# Shaping an antibody against a RelE/ParE family toxin

A protein surface that mixes hydrophobic side chains with carboxylates poses a chemical problem: a binder must cover the nonpolar atoms without stranding charges away from water. The target here, a type II toxin-antitoxin system RelE/ParE family toxin from Bacteroidota, presents such a surface, formed mostly by helices.

Target sequence: MRVNWSKAALSQLEKALDFISGQGFIDYAIEVEDGIVSRIENLPENYNIYPIDKYKNGNDGSFRAFEFNEYRVSYRIKKSEIKILRIRHTSRKPLNY

Starting antibody Fv: VH: QVQLVQSGAEVKKPGSSVKVSCKASGGTFRKYSYSWVRQAPGQGLEWMGGIMPRFGVENYAQKFQGRVTITADESTSTAYMELSSLRSEDTAVYYCARMRLVDYPFRFWGQGTLVTVSS VL: DIQMTQSPSSLSASVGDRVTITCRASQSVSLRLNWYQQKPGKAPKLLIYAASNLASGVPSRFSGSGSGTDFTLTISSLQPEDFATYYCQQLSIDSSTFGQGTKVEIK

Predicted starting complex, target first:
């Protein structure tokens, strides 16, 4: 089972890290990158340990999310892949999708 | 201690291909991304493309699209750049450089590989 | 592709001079602008990243400024070891472009 990053999720990660590093907190930005990405890399072996995403409309149980260091990561479990859908700061108003 | 060690100089004929290697040491190979930059004699730096193994992403400069293939082998901690359909204007020093998403600058560079294309 | 235009293409200066090199992007690159120094026969060396952050081990006489499309590298008091070629670079997740370079020569 492979991890597949959507363009949206990767762009959102880039923007989050730019914001943190632009504040001068490079070490924290590294921590956020490593923490989010390592948890994503562990998903092929542990994809069901995180809750069903309550912000996904019509969720058939395949859409899940986790939070790390004030970021929420949404993903979908498919037969041969785990798709990373979006990464959003938890202080933002939640959006259904 | 970070090192990027590239394969040796090559002399190639027009129309052939070249594959340059870049072996990385220091740190976890897949945490980083690797770009290839070339410099023709007396000319400036030219980004060719890069690979982000951690995200499964490869990107190429439009000029090289269709002629360049960038790959990575985590088991050997080695990135590769293959340039096909070589022309004399492809004579250059080819550098690999390492970056990560947070810290996009090319902080670490290989020693460069001279590729000479002549008939 | 984003075009990066450096000015000037070359300059002559004396030790102790203040040197300013500019870089203009054809479209906004936000703060994703880096500066490199290169000496003959060597790989480039990072000086400034994210427009204004000094890389580790780089002397404080180097500084960067700007955002969006217009960026500046300044050397406040040129030293003998600063005679080199300087490149700006935009770098994003999916592309990069270097400026054409600025050669800083003695006198």
């Amino acid at each position: 089972m492979r991890v597949n990053w959507s363009k949206a999720a990767l762009s959102q990660l880039e923007k989050a890290l730019d914001f943190i590093s632009g504040q001068g907190f490079i070490d924290y930005a590294i921590e956020v990158e490593d923490g989010i990405v390592s948890r994503i890399e562990n998903l092929p072996e542990n994809y069901n340990i995180y809750p069903i995403d309550k912000y996904k409309n019509g969720n058939d149980g395949s859409f899940r999310a986790f939070e790390f260091n004030e970021y929420r990561v949404s993903y979908r479990i498919k037969k041969s892949e785990i798709k990373i859908l979006r990464i959003r700061h938890t202080s933002r108003k939640p959006l259904n999708y | 201690q970070v090192q990027l060690v590239q394969s040796g100089a090559e002399v190639k004929k027009p129309g052939s291909s070249v594959k340059v290697s870049c072996k990385a040491s220091g740190g976890t190979f897949r945490k980083y991304s690797y770009s290839w930059v070339r410099q023709a004699p007396g000319q400036g730096l030219e980004w060719m493309g890069g690979i982000m193994p951690r995200f499964g992403v490869e990107n190429y400069a439009q000029k090289f699209q269709g002629r360049v293939t960038i790959t990575a082998d985590e088991s050997t901690s080695t990135a590769y750049m293959e340039l096909s359909s070589l022309r004399s204007e492809d004579t250059a020093v080819y550098y690999c450089a390492r970056m990560r998403l947070v810290d996009y600058p090319f902080r670490f560079w290989g020693q460069g590989t001279l590729v000479t294309v002549s008939s | 592709d984003i075009q990066m235009t450096q000015s000037p293409s070359s300059l002559s200066a004396s030790v102790g001079d203040r040197v300013t090199i500019t870089c203009r992007a054809s479209q906004s690159v936000s703060l994703r602008l880096n500066w490199y120094q290169q000496k003959p026969g060597k790989a480039p060396k990072l000086l400034i990243y994210a427009a204004s952050n000094l890389a580790s081990g780089v002397p404080s006489r180097f500084s960067g400024s700007g955002s969006g499309t217009d960026f500046t590298l300044t050397i406040s008091s040129l030293q003998p070891e600063d005679f080199a070629t300087y490149y700006c670079q935009q770098l994003s997740i999916d592309s990069s472009t270097f400026g054409q370079g600025t050669k800083v020569e003695i006198k």

All structures and binding effects described here are computed, not measured. Numbering runs sequentially along each chain. Antibody residues are marked heavy-chain or light-chain, and unmarked residues belong to the target.

In the starting model, heavy-chain Phe55, Leu101 and Val102 cover a hydrophobic patch that includes the target's Trp5, Leu10, Leu13, Leu17 and Val37. Heavy-chain Arg54 and Arg100 face acidic residues on one side, and light-chain Arg32 faces those on the other. Each mutant is built from, and compared with, the template, meaning the best design so far.

## The hydrophobic patch and its border

Heavy-chain F55V with V102Y sharply decreases predicted affinity. In the template, heavy-chain Phe55 in CDR-H2 rests against Trp5, Leu10, Leu13 and Val37. Heavy-chain Val102 in CDR-H3 meets Leu17, Ala29, Ile30 and Glu33, and its backbone hydrogen-bonds to Glu33. The mutant cannot be placed reliably, so a cavity at one position and crowding at the other are only possibilities.

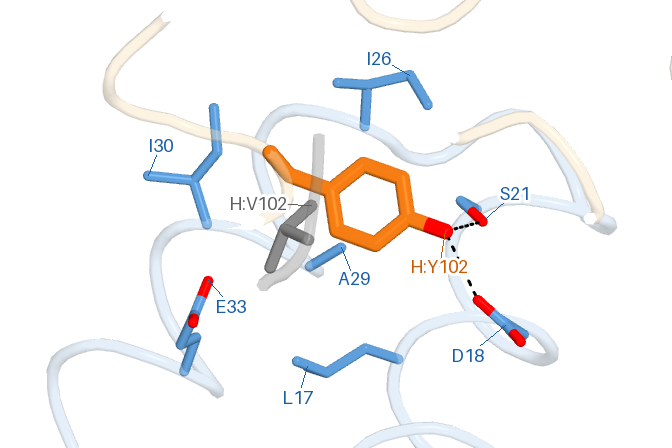
Heavy-chain V102Y near Leu17, Ala29, Ile30 and Glu33, with the old side chain gray, the new one orange and target residues blue. Here and below, any dashes link polar atoms that lie close in one sampled model; a bond that most other predictions lack is treated as absent in the text.

Heavy-chain R54M leaves predicted affinity about the same, and the template is kept. The CDR-H2 arginine forms salt bridges with Glu41 and Asp34 and lies against Val37. Methionine gives up the charge pairing but touches Val37 and Glu41, suggesting that nonpolar contact can compensate here.

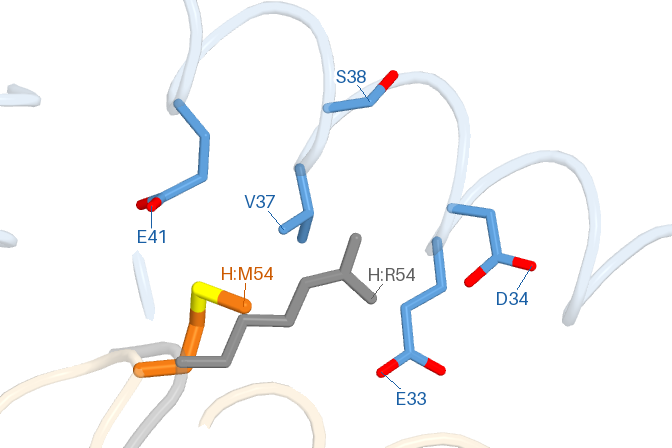
Heavy-chain R54M beside Asp34, Val37 and Glu41.

With heavy-chain F55K and V102R, the modelled interaction gets much weaker. No dependable arrangement of the complex emerges. Both substitutions put charges where nonpolar side chains cover the patch, and the cost of removing water from those charges probably outweighs any attraction to nearby carboxylates.

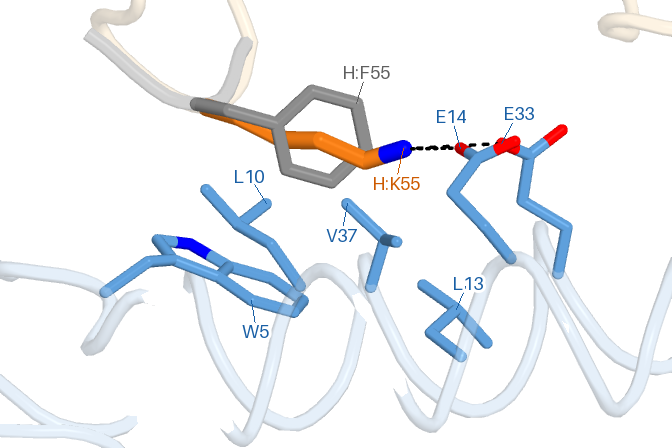
Heavy-chain F55K among Trp5, Leu10, Leu13 and Val37.

## The acidic flanks and neighboring CDR-H3

Light-chain R32Y, in CDR-L1, is expected to reduce affinity. Arginine lies along Glu14 and pairs with both Glu14 and Asp18. Tyrosine touches and hydrogen-bonds to Asp18 alone. Although heavy-chain Leu101 gains contact with Glu14, a neutral hydroxyl appears to be a poor replacement for a positive charge between these acids.

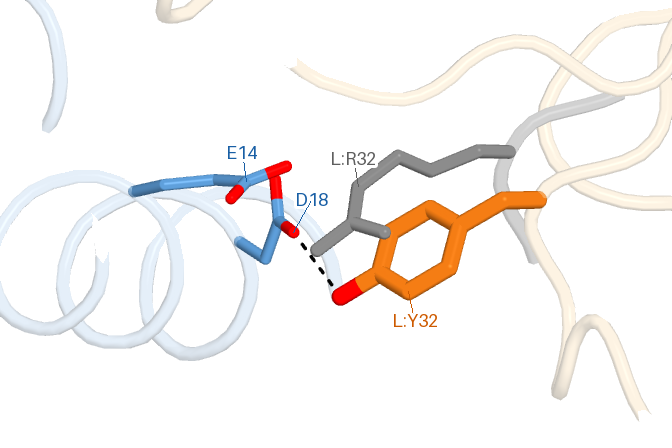
Light-chain R32Y facing Glu14 and Asp18.

The mutant combining heavy-chain R100K and light-chain Y49K comes out behind in the prediction. Heavy-chain Arg100 in CDR-H3 bridges Glu33 and Asp34, whereas lysine only grazes Ile30 and Glu33. The light-chain framework substitution removes a faint contact with Ile26, and light-chain Arg32 also lets go of Glu14. Arginine's broad guanidinium group may span adjacent acids better, though neither substitution is tested alone.

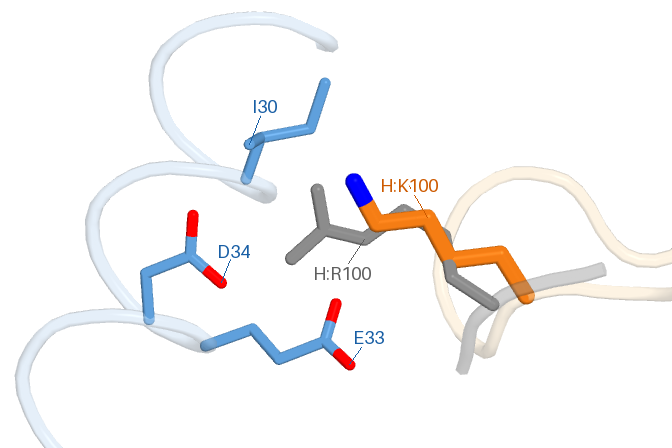
Heavy-chain R100K near Ile30, Glu33 and Asp34.

Heavy-chain R54K with L101G is disfavored by the calculation. Lysine keeps the Val37 contact but pairs with Glu33 instead of Asp34 and Glu41. Glycine, in CDR-H3, gives up leucine's contacts with Leu13 and Leu17. Nearby, heavy-chain Val102 loses Ala29 and Ile30, and heavy-chain Asp103 approaches the like charges of Glu14 and Asp18, suggesting a less well seated loop.

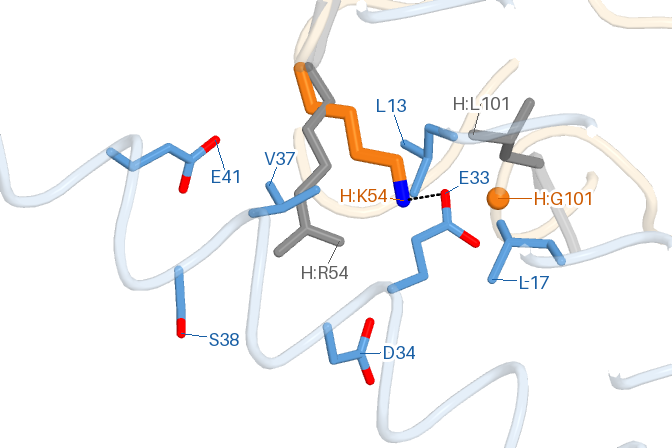
Heavy-chain R54K and L101G with Leu13, Leu17, Glu33 and Val37.

Predicted affinity decreases with heavy-chain R100Y. The salt bridges to Glu33 and Asp34 disappear, and tyrosine finds no lasting partner. Across the interface, light-chain Arg32 loses its bridge to Glu14. This single substitution supports the inference that the acids opposite heavy-chain position 100 are best served by arginine.

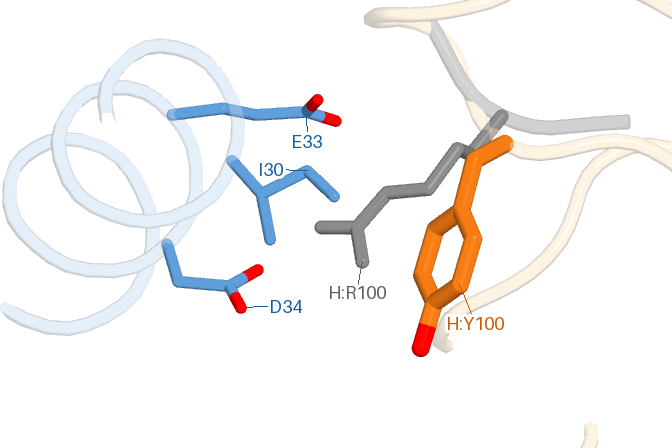
Heavy-chain R100Y beside Ile30, Glu33 and Asp34.

Combining heavy-chain L101F with light-chain R32Y weakens the modelled interaction. Phenylalanine retains Leu13 and Leu17 and adds Glu14 and Glu33, but heavy-chain Val102 loses its backbone hydrogen bond. The tyrosine rests on Asp18 without arginine's salt bridges. Because light-chain R32Y is unfavorable alone, the effect of phenylalanine remains uncertain.

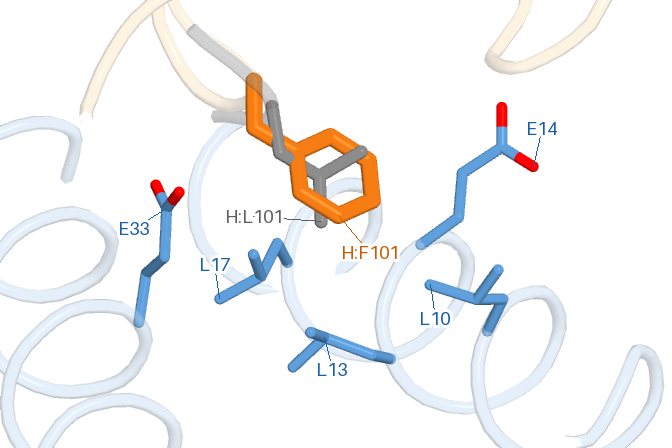
Heavy-chain L101F among Leu13, Glu14, Leu17 and Glu33.

Heavy-chain K31E, in CDR-H1, comes out behind in the prediction. Lysine only brushes Asp34, and glutamate makes no persistent contact, while heavy-chain Arg54 loses its bridge to Glu41. Reversing a charge near an acidic surface plausibly matters even without close contact, since electrostatic forces act at a distance.

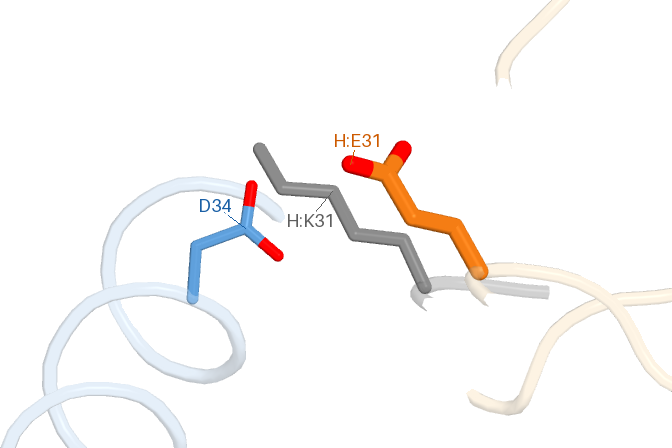
Heavy-chain K31E near Asp34.

## The surface around Leu13

Heavy-chain F55W with light-chain S92R is expected to reduce affinity. Tryptophan keeps phenylalanine's contacts with Trp5 and Val37 but loses Leu10 and Leu13. In CDR-L3, the new arginine skims Glu14, much as serine does. The larger ring may fit the patch poorly, although the pair does not isolate its effect.

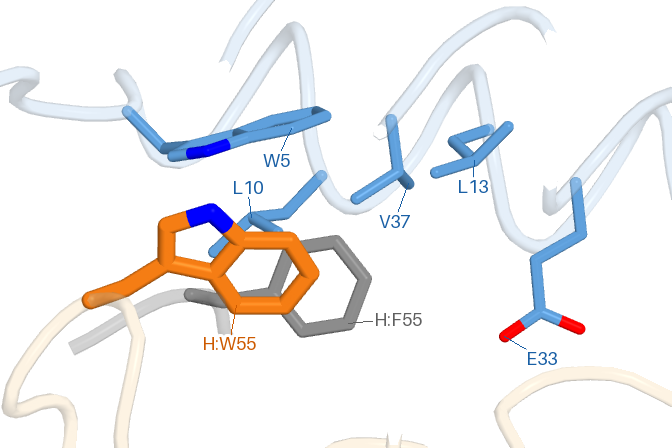
Heavy-chain F55W with Trp5, Leu10, Leu13 and Val37.

Heavy-chain K31R with L101H is strongly disfavored by the calculation. Arginine turns a marginal contact with Asp34 into a salt bridge. Histidine, however, keeps Leu17 and loses Leu13, and the backbone hydrogen bond from heavy-chain Val102 to Glu33 disappears. The added charge pair apparently cannot offset a polar ring on the hydrophobic patch.

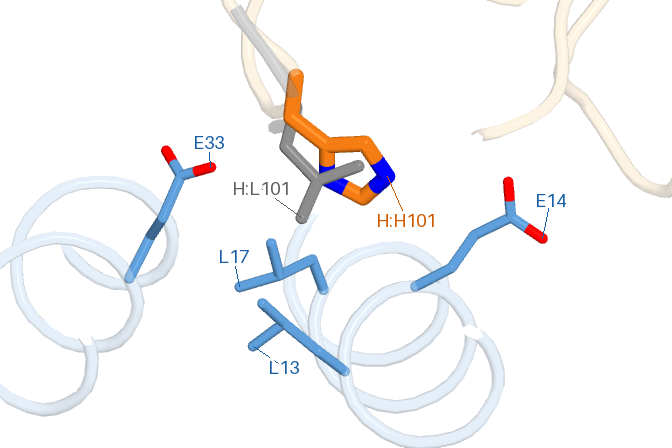
Heavy-chain L101H near Leu13, Leu17 and Glu33.

For heavy-chain F55K with V102L, predicted affinity decreases steeply. The model offers no trustworthy binding geometry from which to read new contacts. Leucine preserves valine's nonpolar character, so the exchange of an aromatic ring for a charge is a likely cause, but leucine's extra bulk could also contribute.

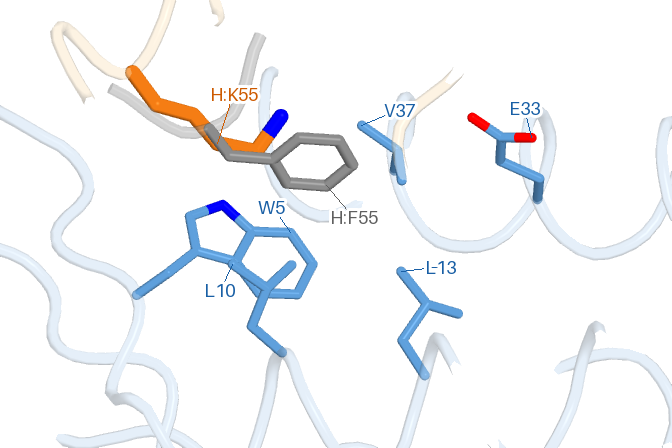
Heavy-chain F55K, laid onto the template's pose, near Trp5, Leu10, Leu13 and Val37.

Heavy-chain L101Y makes the modelled interaction much weaker. Leucine's packing against Leu13 and Leu17 is lost, and tyrosine offers only a backbone hydrogen bond to Glu33. Heavy-chain Asp103 also comes close to the negatively charged Asp18. The long, hydroxyl-tipped ring seems unable to occupy leucine's place.

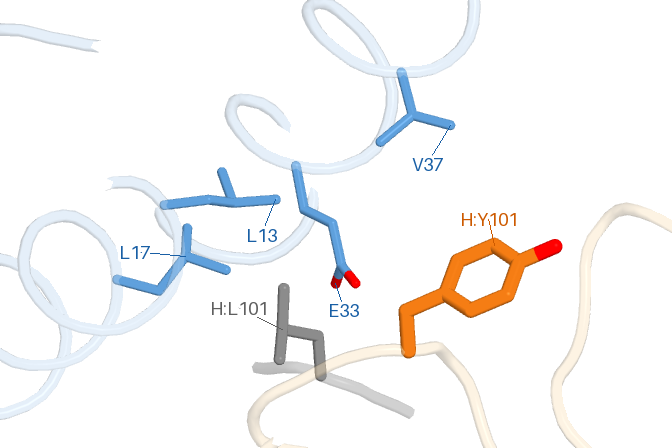
Heavy-chain L101Y with Leu13, Leu17, Glu33 and Val37.

## The light-chain loops and CDR-H2

Light-chain S30D with I93V increases predicted affinity, and this mutant becomes the template. Neither serine nor aspartate at the CDR-L1 position holds a target contact. In CDR-L3, valine reproduces isoleucine's contacts with Leu10 and Glu14, including the backbone hydrogen bond to Glu14. Heavy-chain Leu101 gains Glu14, while heavy-chain Arg54 loses Glu41. These contacts do not clearly explain the gain.

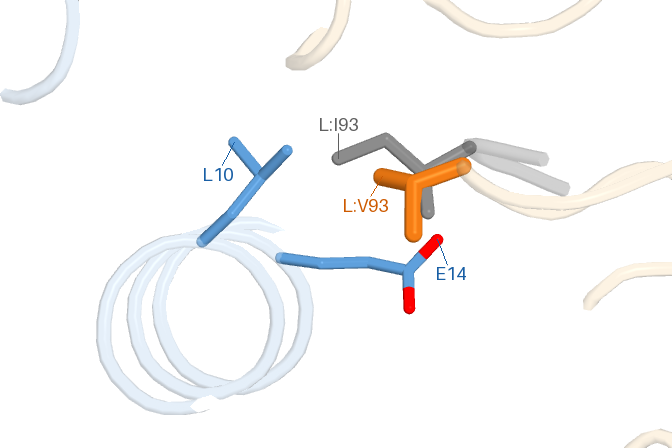
Light-chain I93V beside Leu10 and Glu14.

Heavy-chain R54F with R100Y comes out far behind in the prediction. In the current template, both arginines pair with Glu33 and Asp34. Phenylalanine instead lies against Trp5, Val37 and Glu41, and tyrosine touches and hydrogen-bonds to Asp34. The antibody shifts, separating heavy-chain Phe55 from Val37 and heavy-chain Leu101 from Leu13 and Glu14. Removing both charges may release an anchor that positions the hydrophobic residues.

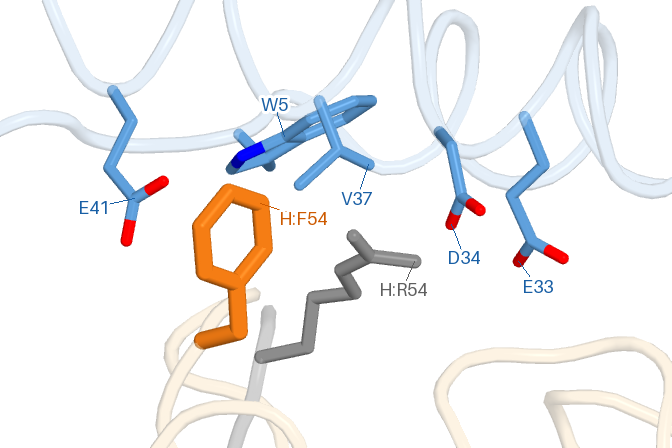
Heavy-chain R54F near Trp5, Val37 and Glu41.

Light-chain D94F is expected to enhance affinity and is carried forward. The CDR-L3 aspartate has no stable partner on the target, whereas phenylalanine lies against Lys7 and Ser11. The ring probably helps by extending the buried surface, and removing a negative charge near an acidic site may help too.

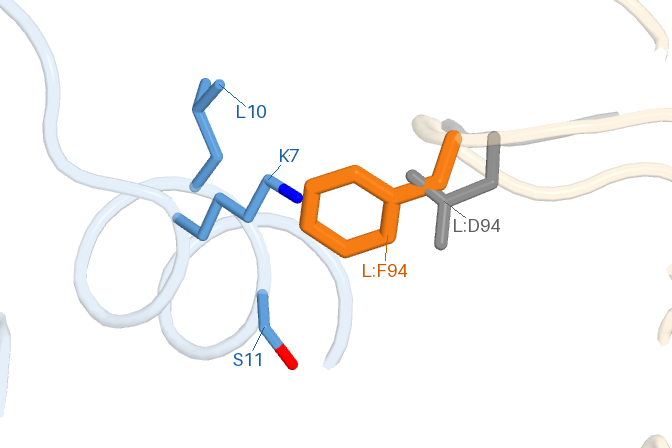
Light-chain D94F with Lys7, Leu10 and Ser11.

With heavy-chain F55Y and light-chain N53K, the modelled interaction gets stronger, and both substitutions join the template. Tyrosine retains Trp5, Leu10, Leu13 and Val37 and adds a hydrogen bond to Glu33, although heavy-chain Val102 loses its own bond to that residue. In CDR-L2, lysine hydrogen-bonds to the backbone of Ser21, where asparagine makes no lasting contact. Either new bond could contribute to the gain.

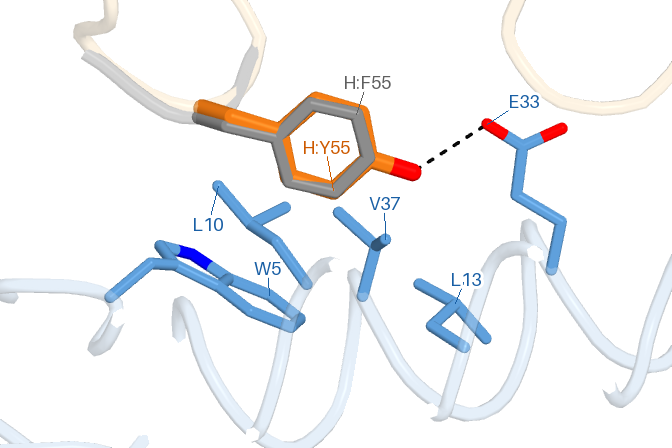
Heavy-chain F55Y among Trp5, Leu10, Leu13, Glu33 and Val37.

Light-chain V93Y comes out level in the prediction and is not kept. Tyrosine preserves valine's interactions with Leu10 and Glu14, touches Ser11 and hydrogen-bonds to the backbone of Lys7. Light-chain Phe94, however, loses both Lys7 and Ser11. The neighboring rings appear to compete for the same surface.

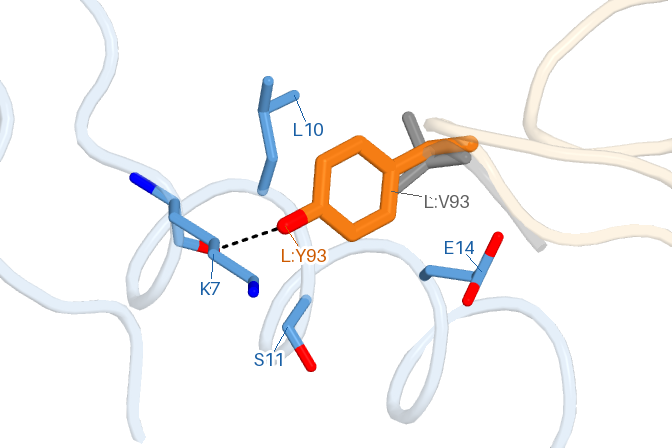
Light-chain V93Y near Lys7, Leu10, Ser11 and Glu14.

## The assembled interface

The best design carries heavy-chain F55Y and light-chain S30D, N53K, I93V and D94F. It comes out far ahead of the starting antibody in the prediction, and its interface is modelled with confidence.

Final sequence: VH: QVQLVQSGAEVKKPGSSVKVSCKASGGTFRKYSYSWVRQAPGQGLEWMGGIMPRYGVENYAQKFQGRVTITADESTSTAYMELSSLRSEDTAVYYCARMRLVDYPFRFWGQGTLVTVSS VL: DIQMTQSPSSLSASVGDRVTITCRASQSVDLRLNWYQQKPGKAPKLLIYAASKLASGVPSRFSGSGSGTDFTLTISSLQPEDFATYYCQQLSVFSSTFGQGTKVEIK

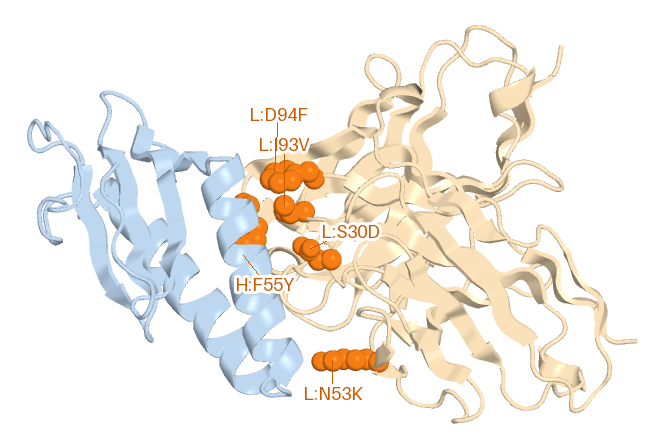
The final complex, with the target pale blue, the antibody pale orange and side chains that differ from the start as orange spheres.

## What this target wants from a binder

Over the hydrophobic patch, the predictions favor tyrosine or phenylalanine at heavy-chain position 55 and leucine at heavy-chain position 101. Heavy-chain Val102 completes this cover, although its replacements are never tested alone.

At the acidic flanks, they favor heavy-chain Arg100 against Glu33 and Asp34, and light-chain Arg32 against Glu14 and Asp18. Heavy-chain Arg30, Lys31 and Arg54 supply further salt bridges in the final model, though the last tolerates methionine in the starting design.

At the rim, the calculation favors light-chain Phe94 against Lys7 and Ser11. Valine suffices at light-chain position 93, and light-chain Lys53 offers a possibly useful bond to Ser21.

The predictions argue against stripping side chains from the hydrophobic patch or placing charges on it. They also disfavor polar rings at heavy-chain position 101, an acid at heavy-chain position 31, and tyrosine in place of heavy-chain Arg100 or light-chain Arg32. The favored designs keep the nonpolar center and its flanking positive charges while adding contacts around them.